Mutational series of a minibinder against a bacterial CheW-like domain-containing protein

Target sequence: MKKKEKKKKNETQDIMPEKEISKDSDKTEGESDDLVKMVMFSLDQEIYGITIDQVVEIDRTMEITVVPDVPDFILGLIDLRGEIVPVVDPEKKFLLKRETPIDKRHIIICRARNGLFGMVVDEVFRILSFPRKEIDEAPALIKNKIHEDYLKGVGVLNDRVFVILDTEKILKPEELEKIKSTQ

Starting minibinder, 64 residues: MSEEEEYDESYMIRLMLMLDYLWKHGYSGSEQFREIKSKLERLVEKHPFLEELFDEVKEMLRSQ

A model of the two together, with the target as the first chain:
């Protein structure tokens, strides 16, 4: 599916603009109530989504400055137009499988509760809209009892189920503050 | 309590969320449902301590 972004020489911007529609955006009928717009990406061969309001931009992977004395899920820092942004390895943070994909092609700049962070992902393929009724929110019981509060919900794309993340829950405020204070 | 056990518990929760969605929305005959169910079964077989938690989590997901 992601082979669609062929483009080529013109992706010089290295940013997947928010072409949330890319052309299927029909100003749509008023009968369509609630649509949830999401950036779709892959981690370890599984599909994930982040609602567009939690995404600041999407860049191609760039040079990451490794820094000492940070948790192992922090790959380092990047300079985003003068702002220093920590970069998270989601496979370590989410406790994903130990075998990991080799190539991390994109960094999604995400909102944390008290700042920004980058998240390296295997590939971002699309920004899509989903009817809210086709999205199940994660049960509150799971969020509170099992400590997986970054799991926002679940949806389906082309008969494949995917997990929706809450980027404001991926980094705790104290984690982001500690990284900034040691740099 | 170990890091490996925390990893497997977290993975189980994600698989359970996916299965619950597929079941509720009528995809229990799909290839993805079978794949995820198989992964969950192997995970529980590998770590028997998850069997009790698996039943509890399954019930919690259905009580929504």
């Amino acid at each position: 599916m992601k082979k669609k972004e062929k483009k080529k020489k013109n992706e010089t911007q290295d940013i997947m603009p928010e072409k949330e529609i890319s052309k299927d955006s029909d100003k749509t009928e008023g009968e369509s109530d609630d649509l949830v717009k999401m950036v779709m990406f892959s981690l370890d061969q599984e599909i994930y989504g982040i609602t567009i309001d939690q995404v600041v931009e999407i860049d191609r992977t760039m040079e990451i400055t490794v820094v000492p004395d940070v948790p192992d899920f922090i790959l380092g820092l990047i300079d985003l137009r003068g702002e220093i942004v920590p970069v998270v390895d989601p496979e370590k943070k989410f406790l994903l499988k130990r075998e990991t994909p080799i190539d991390k092609r994109h960094i999604i700049i995400c909102r944390a509760r008290n700042g920004l962070f980058g998240m390296v992902v295997d590939e971002v393929f699309r920004i899509l809209s989903f009817p809210r009724k086709e999205i199940d929110e994660a049960p509150a019981l799971i969020k509170n009892k099992i400590h997986e509060d970054y799991l926002k919900g679940v949806g389906v794309l082309n008969d494949r189920v995917f997990v929706i993340l809450d980027t404001e829950k991926i980094l705790k405020p104290e984690e982001l503050e500690k990284i900034k204070s040691t740099q | 309590m170990s890091e490996e056990e925390e990893y497997d518990e977290s993975y189980m929760i994600r698989l359970m969320l996916m299965l619950d969605y597929l079941w509720k929305h009528g995809y229990s005959g799909s290839e993805q449902f079978r794949e995820i169910k198989s992964k969950l079964e192997r995970l529980v077989e590998k770590h028997p301590f998850l069997e009790e938690l698996f039943d509890e989590v399954k019930e919690m997901l259905r009580s929504q």

The site on this CheW-like protein combines nonpolar strand residues (Val154, Val156, Val161), a helical patch (Leu141, Ile142) and loop residues (Leu95, Ile146, Leu151), with charged groups such as Asp136, Lys145 and Arg160 alongside. The binder lays helix 1 across this surface, while helix 2 meets target Arg160 and Val161 and helix 3 covers the helical patch. Every structure and binding outcome here comes from computation, not experiment. Mutations are always in the binder, and each mutant is built on and compared with the current lead, the best design up to that point.

Mutant 1. Glu4Val changes an early helix 1 residue that has no lasting contact with the target. Modeling suggests that the mutation loosens binding relative to the starting design, which remains the lead. The mutant cannot be placed reliably on the target, so contacts offer no explanation, although valine's low helix propensity could play a part.

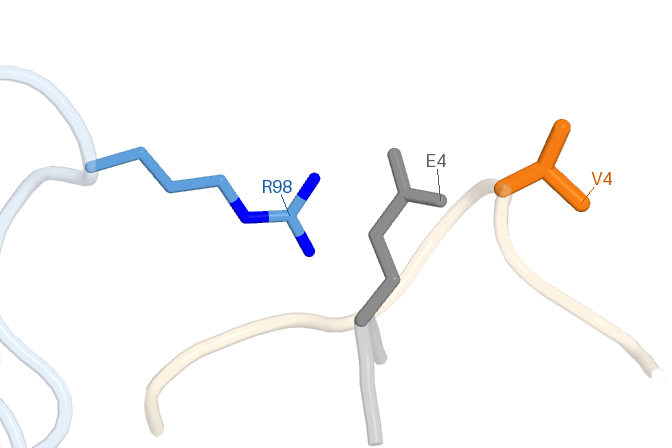
Glu4Val overlaid on the earlier pose near target Arg98, with the old side chain in gray, the new one in orange and the target in blue. Throughout, dashed lines are the polar contacts of just the one model drawn; the description keeps to bonds found in a majority of the models.

Mutant 2. Gln32Glu puts a charge on a helix 2 residue that rests against target Arg160 and Val161 and hydrogen-bonds to the Val161 backbone. In this binder, the mutation greatly boosts predicted binding, and it is carried forward. Glu32 keeps those contacts and adds a salt bridge to target Arg160. Glutamate has nearly the shape of glutamine, so the likely benefit is a complementary charge at little cost in fit.

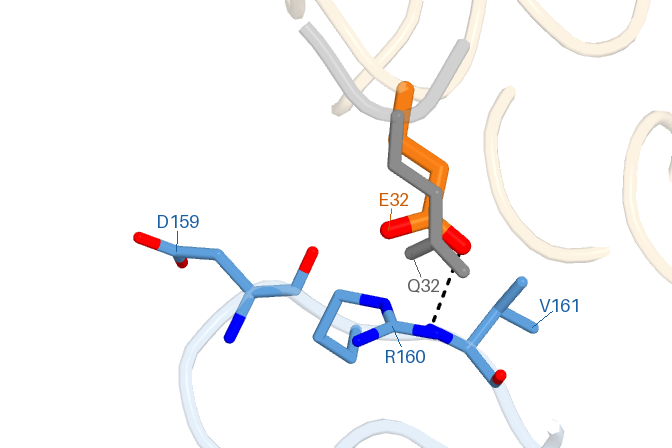
Gln32Glu beside target Asp159, Arg160 and Val161.

Mutant 3. Tyr7Ile, Asp8Tyr and Tyr27Arg come together. Tyr7 lies against target Leu95, Leu96 and Lys97, Asp8 has no stable partner, and loop residue Tyr27 touches target Val156. Introduce all three and the result is a predicted improvement in binding, making this the current lead. Ile7 and Tyr8 both contact target Leu95, and Arg27 forms a salt bridge with target Asp159. Binder Glu6 also pairs with target Lys172, while binder Ser10 gives up contacts. Nonpolar cover for the leucine and the new charge pairs may each help, but their shares cannot be separated.

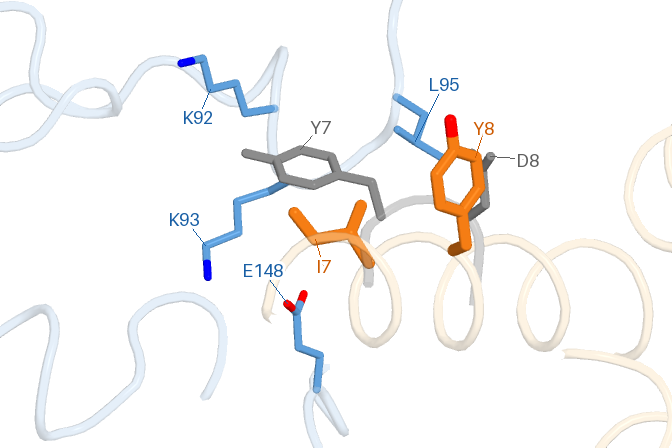
Tyr7Ile and Asp8Tyr near target Lys92, Lys93, Leu95 and Glu148, with the old binder overlaid on the new pose.

Mutant 4. Glu32Leu replaces the carboxylate that sits against target Arg160 and hydrogen-bonds to the target Val161 backbone. Here the mutation lowers computed binding and is dropped. Leu32 still touches both residues, but the hydrogen bond is gone and the binder shifts. Packing alone apparently cannot replace a polar group at this spot.

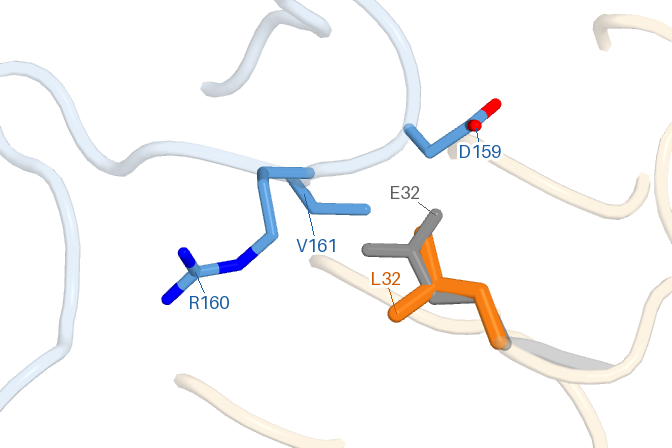
Glu32Leu with target Asp159, Arg160 and Val161, the old binder overlaid on the new pose.

Mutant 5. Tyr8Asp, Tyr21Ala and Glu32Phe alter separate parts of the interface. Tyr8 touches target Leu95, and Glu32 holds the target Val161 backbone. Tyr21 spans target Asp136 and Val154 through Val156 and hydrogen-bonds to the target Glu134 backbone. The modeled complex suggests that the set binds far more loosely than the current lead. The pose moves, Asp8 pairs with target Lys97, Ala21 reaches only target Val154, and Phe32 packs without a hydrogen bond. Losing the ring at 21 and both backbone bonds is a plausible cause, though no mutation is isolated.

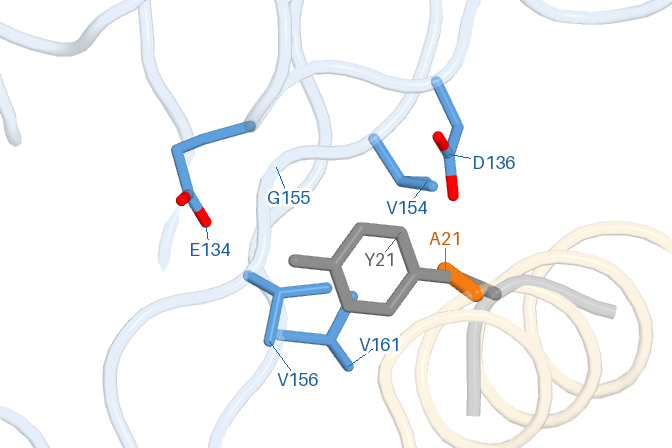
Tyr21Ala among target Glu134, Asp136, Val154, Gly155, Val156 and Val161.

Mutant 6. Gln64Ile changes the binder's C-terminal residue, which leans on target Pro139. In this binder, it is predicted to reduce binding, so Gln64 stays. Ile64 finds no consistent partner, and the salt bridge from binder Lys39 to target Glu46 disappears. The shorter, branched side chain may reach the proline less easily.

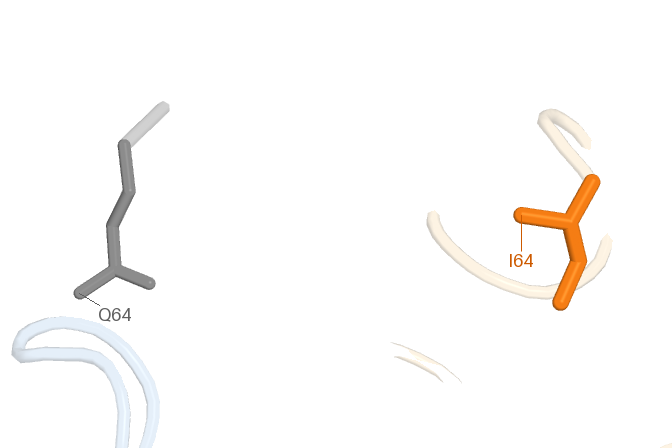
Gln64Ile, with the old binder overlaid on the new pose and no target residue near enough to draw.

Mutant 7. Ile7Tyr, Glu9Tyr and Val57Leu each add bulk. Ile7 touches target Leu95, Glu9 has no settled contact, and Val57 on helix 3 meets target Ile142. Make these changes and what follows is a decline in predicted binding. Tyr7 additionally reaches target Leu96 and Leu57 reaches target Ile146, while Tyr9 stays unengaged. Binder Glu6 and Tyr8, however, leave target His147 and Leu95 respectively, so the added bulk may disturb more than it contributes.

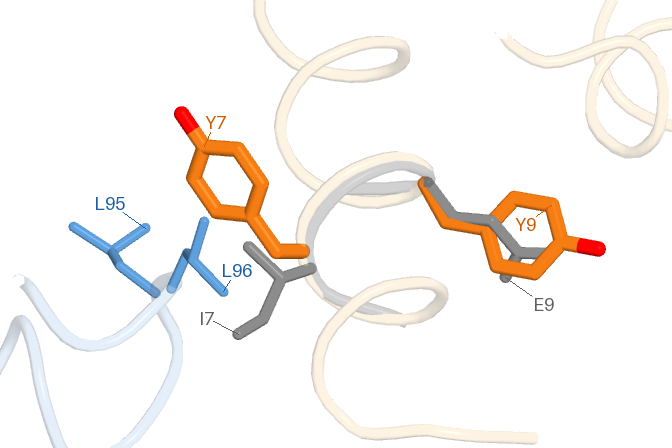
Ile7Tyr and Glu9Tyr with target Leu95 and Leu96, the old binder overlaid on the new pose.

Mutant 8. Glu6His, Arg27Phe and Leu53Gln are combined. Glu6 touches target His147 and pairs with target Lys172, though it also lies near the like-charged target Glu148. Arg27 pairs with target Asp159, and Leu53 grazes target Lys145 and Ile146. Here the combination lowers modeled binding and is set aside. Neither His6 nor Phe27 holds a contact, and Gln53 stays marginal. The lost salt bridges probably outweigh any relief from charge repulsion.

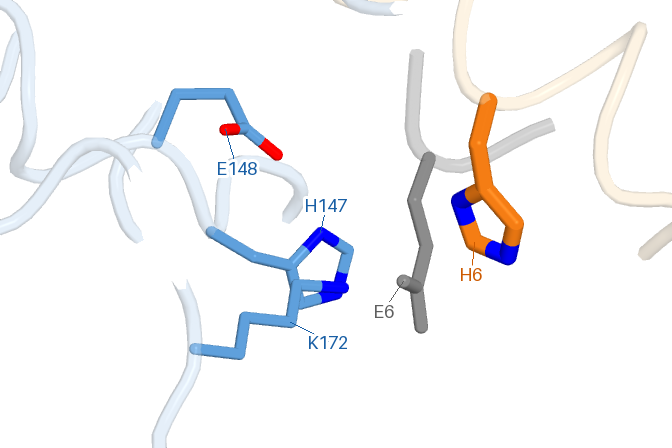
Glu6His near target His147, Glu148 and Lys172.

Mutant 9. Glu6His now comes with Arg14Gln and Lys24Arg. Glu6 pairs with target Lys172, and Lys24 only brushes target Asp136. Arg14, midway along helix 1, bridges to target Glu46, hydrogen-bonds to the target Phe94 backbone and lies on target Leu151 and Val163. The model points to much looser binding than in the current lead. His6 is again disengaged. Gln14 keeps the backbone bond and gains one to target Tyr48, but loses target Glu46 and Val163. Arg24 forms a salt bridge with target Asp136, which seemingly cannot offset the losses at 6 and 14.

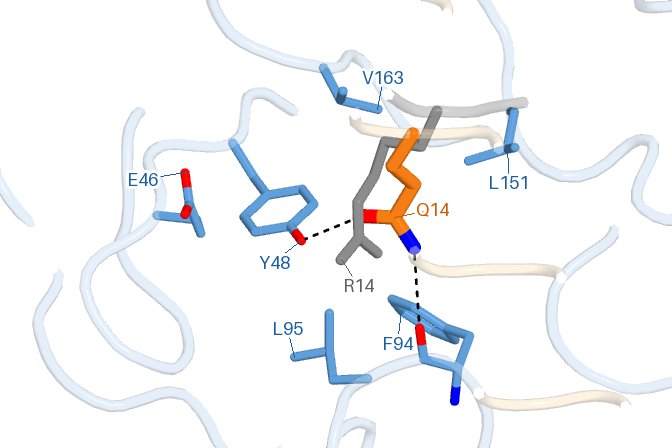
Arg14Gln among target Glu46, Tyr48, Phe94, Leu151 and Val163.

Mutant 10. Glu6Leu, Arg14Pro and Leu22Lys replace the partners of target Lys172, Glu46 and Val161, respectively. In this binder, the trio sharply reduces expected binding. No dependable pose emerges, so new contacts are unknown. Proline lacks the backbone NH that a helix needs, and lysine would bring charge to a nonpolar contact, but both explanations are conjecture.

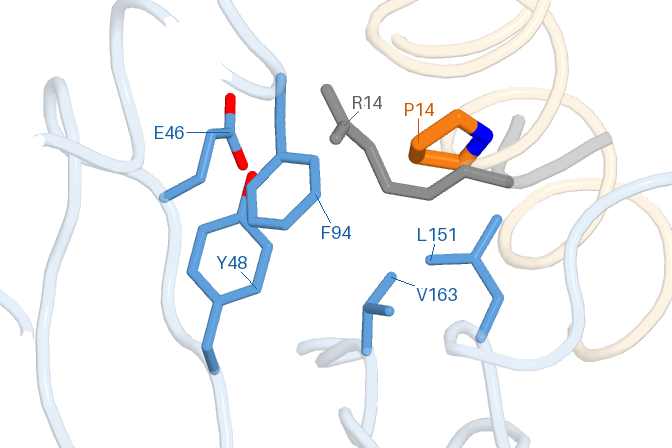
Arg14Pro with target Glu46, Tyr48, Phe94, Leu151 and Val163.

Mutant 11. Lys24Ile changes a helix 1 residue in glancing contact with target Asp136. Introduce it and predicted binding declines, so the lead keeps lysine. Ile24 is just as peripheral, and the local contacts do not explain the result. A positive charge near the aspartate may help even without a salt bridge.

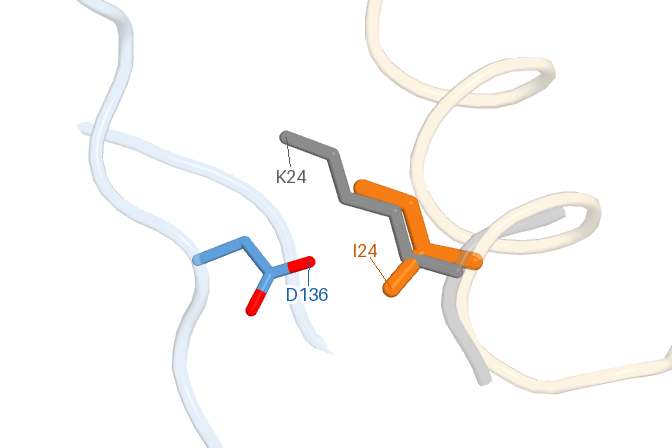
Lys24Ile beside target Asp136.

Mutant 12. Tyr21Phe removes only the hydroxyl that bonds to the target Glu134 backbone, leaving the aromatic ring. Here the mutation lowers computed binding by a wide margin, and Tyr21 stays. Phe21 still covers target Asp136, Val154, Gly155 and Val156, but cannot make the hydrogen bond. With the ring's packing preserved, that bond is the likeliest source of the difference, perhaps because a covered backbone group is costly to leave unpaired.

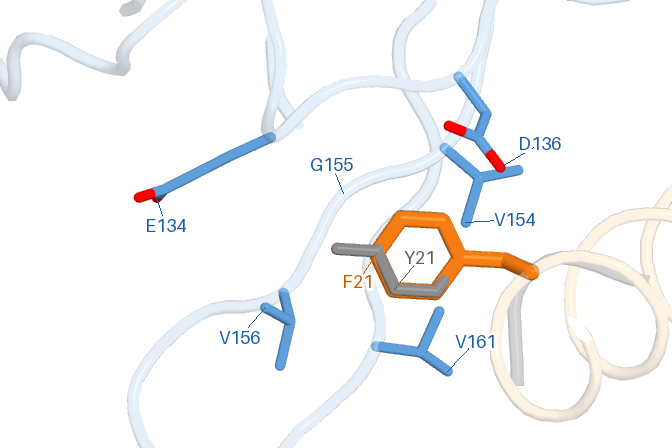
Tyr21Phe among target Glu134, Asp136, Val154, Gly155, Val156 and Val161.

Mutant 13. Ile7Tyr, Ile13Asn and Leu22Trp change nonpolar residues along helix 1. Ile7 meets target Leu95, Ile13 sits among target Ile142, Ile146 and Leu151, and Leu22 meets target Val161. Modeling suggests far looser binding than in the current lead, and it yields no trustworthy placement. A polar amide would suit the surroundings of position 13 poorly, and the larger rings may crowd their sites, but the effects are confounded.

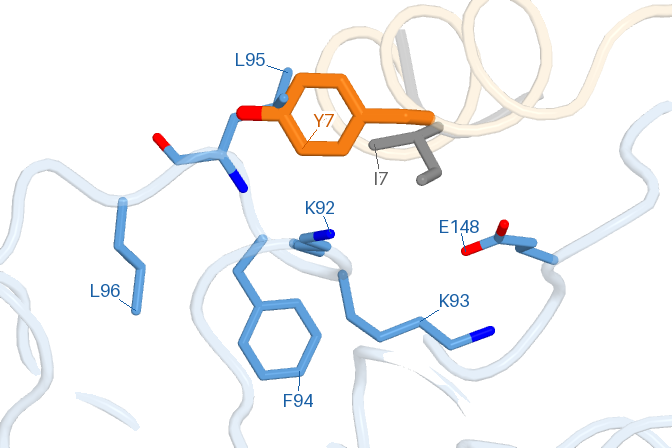
Ile7Tyr overlaid on the earlier pose, near target Lys92 through Leu96 and Glu148.

Mutant 14. Leu22Ala trims a side chain that rests on target Val161. In this binder, it does not appreciably alter predicted binding, and the lead retains leucine. Ala22 loses the contact, while binder Ile7 and Tyr8 move from target Leu95 to Leu96. The packing at 22 looks dispensable, possibly because other binder residues also cover that valine.

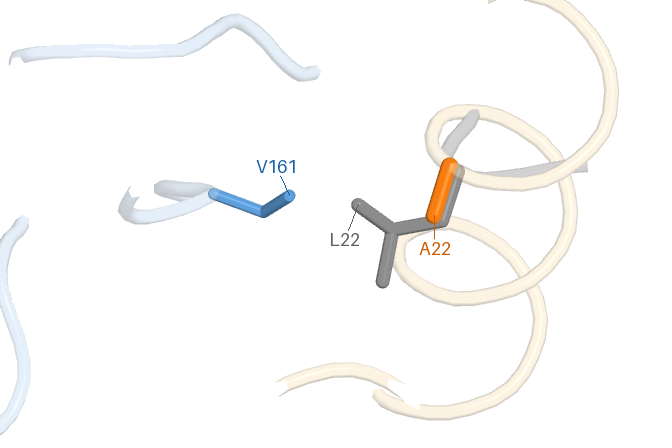
Leu22Ala beside target Val161.

Mutant 15. Ile13Phe enlarges the residue lodged among target Ile142, Ile146 and Leu151. Introduce the ring and the outcome is an improvement in modeled binding, so this mutant becomes the current lead. Phe13 keeps those partners and also reaches target Lys143. Binder Met1, Ile7 and Glu9 gain contacts with target His147, Lys93 and Ile146, respectively. The hydrophobic patch appears to have room that phenylalanine fills more completely.

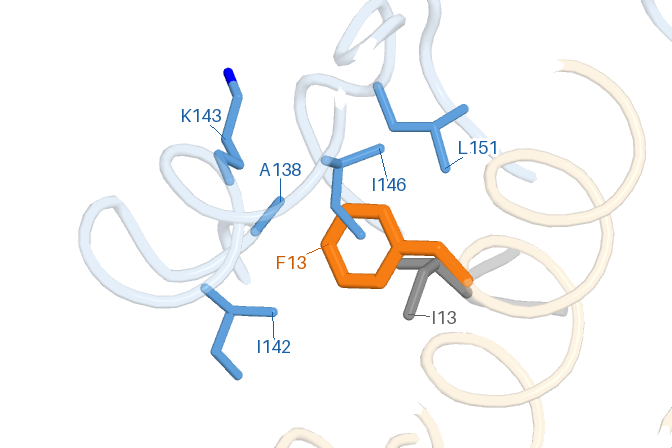
Ile13Phe among target Ala138, Ile142, Lys143, Ile146 and Leu151.

Mutant 16. Glu9Tyr is tried alone, in a lead where Glu9 touches target Ile146 and hydrogen-bonds to both the side chain and backbone of target His147. Here it lowers predicted binding and is not kept. Tyr9 retains only target Ile146, and binder Met1 and Glu6 also leave the histidine. The ring probably cannot reproduce the carboxylate's polar hold on this loop.

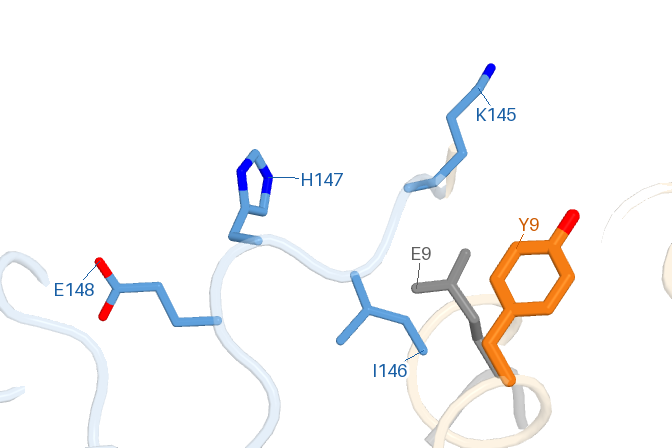
Glu9Tyr near target Lys145, Ile146, His147 and Glu148.

Mutant 17. Glu56Ile replaces a helix 3 residue that lies along target Lys145 and forms a salt bridge with it. The modeled complex suggests essentially unchanged binding, and the current lead stands. Ile56 merely skims the lysine. This salt bridge seems to add little, as is common when water competes for both charges.

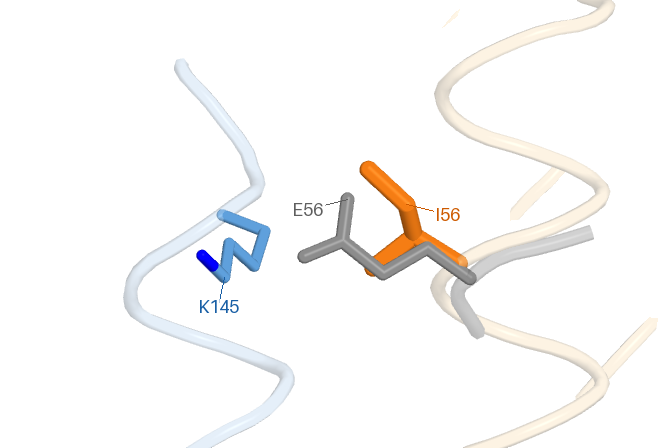
Glu56Ile beside target Lys145.

Mutant 18. Glu32Leu, Glu56Asp and Gln64Val are made together. Glu32 engages target Arg160 and the Val161 backbone, Glu56 pairs with target Lys145, and Gln64 touches target Pro139. In this binder, the set greatly reduces computed binding. Asp56 keeps the salt bridge, but Leu32 loses the hydrogen bond and hardly reaches the target, and Val64 disengages. Positions 32 and 64 are the likelier causes, in line with mutants 4 and 6.

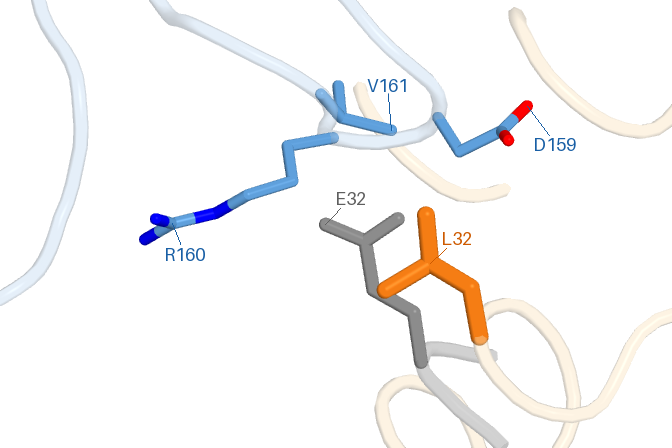
Glu32Leu near target Asp159, Arg160 and Val161.

The best design overall is mutant 15, which carries Tyr7Ile, Asp8Tyr, Ile13Phe, Tyr27Arg and Gln32Glu. Its predicted binding is far better than that of the starting design, and its interface is modeled with confidence.

Final sequence: MSEEEEIYESYMFRLMLMLDYLWKHGRSGSEEFREIKSKLERLVEKHPFLEELFDEVKEMLRSQ

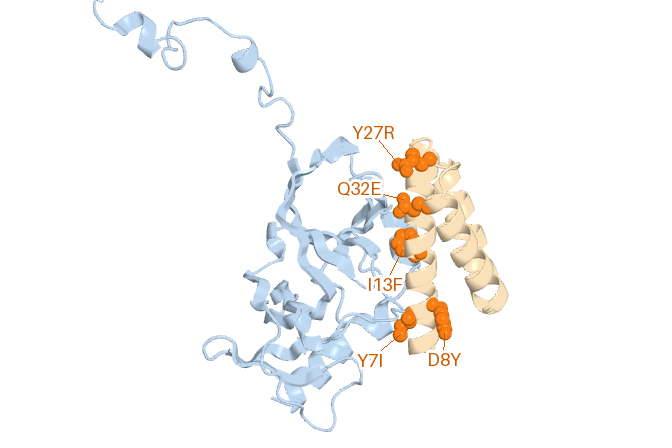
The whole final complex, with the target in pale blue, the binder in pale orange and the side chains that differ from the start as orange spheres.

The predictions favor a binder that combines nonpolar packing with hydrogen bonds to the target's backbone. The clearest preferences are at binder positions 21, 32 and 13. They call for tyrosine at 21, with its hydroxyl on the target Glu134 backbone, glutamate at 32, bonded to the target Val161 backbone beside Arg160, and a large hydrophobe such as phenylalanine at 13, against target Ile142, Ile146 and Leu151. Single mutations also support keeping binder Glu9 at target His147, along with binder Glu4, Lys24 and Gln64, whose roles are less clear.

Evidence from combined mutations is less direct, but it favors binder Glu6, Arg14 and Arg27 facing target Lys172, Glu46 and Asp159, and binder Ile7 and Tyr8 around target Leu95. Binder position 22 tolerates alanine, and 56 tolerates isoleucine. The models argue against trading the hydrogen-bonding groups at 9, 21 and 32 for packing alone and, more tentatively, against proline within helix 1 or a polar residue at 13.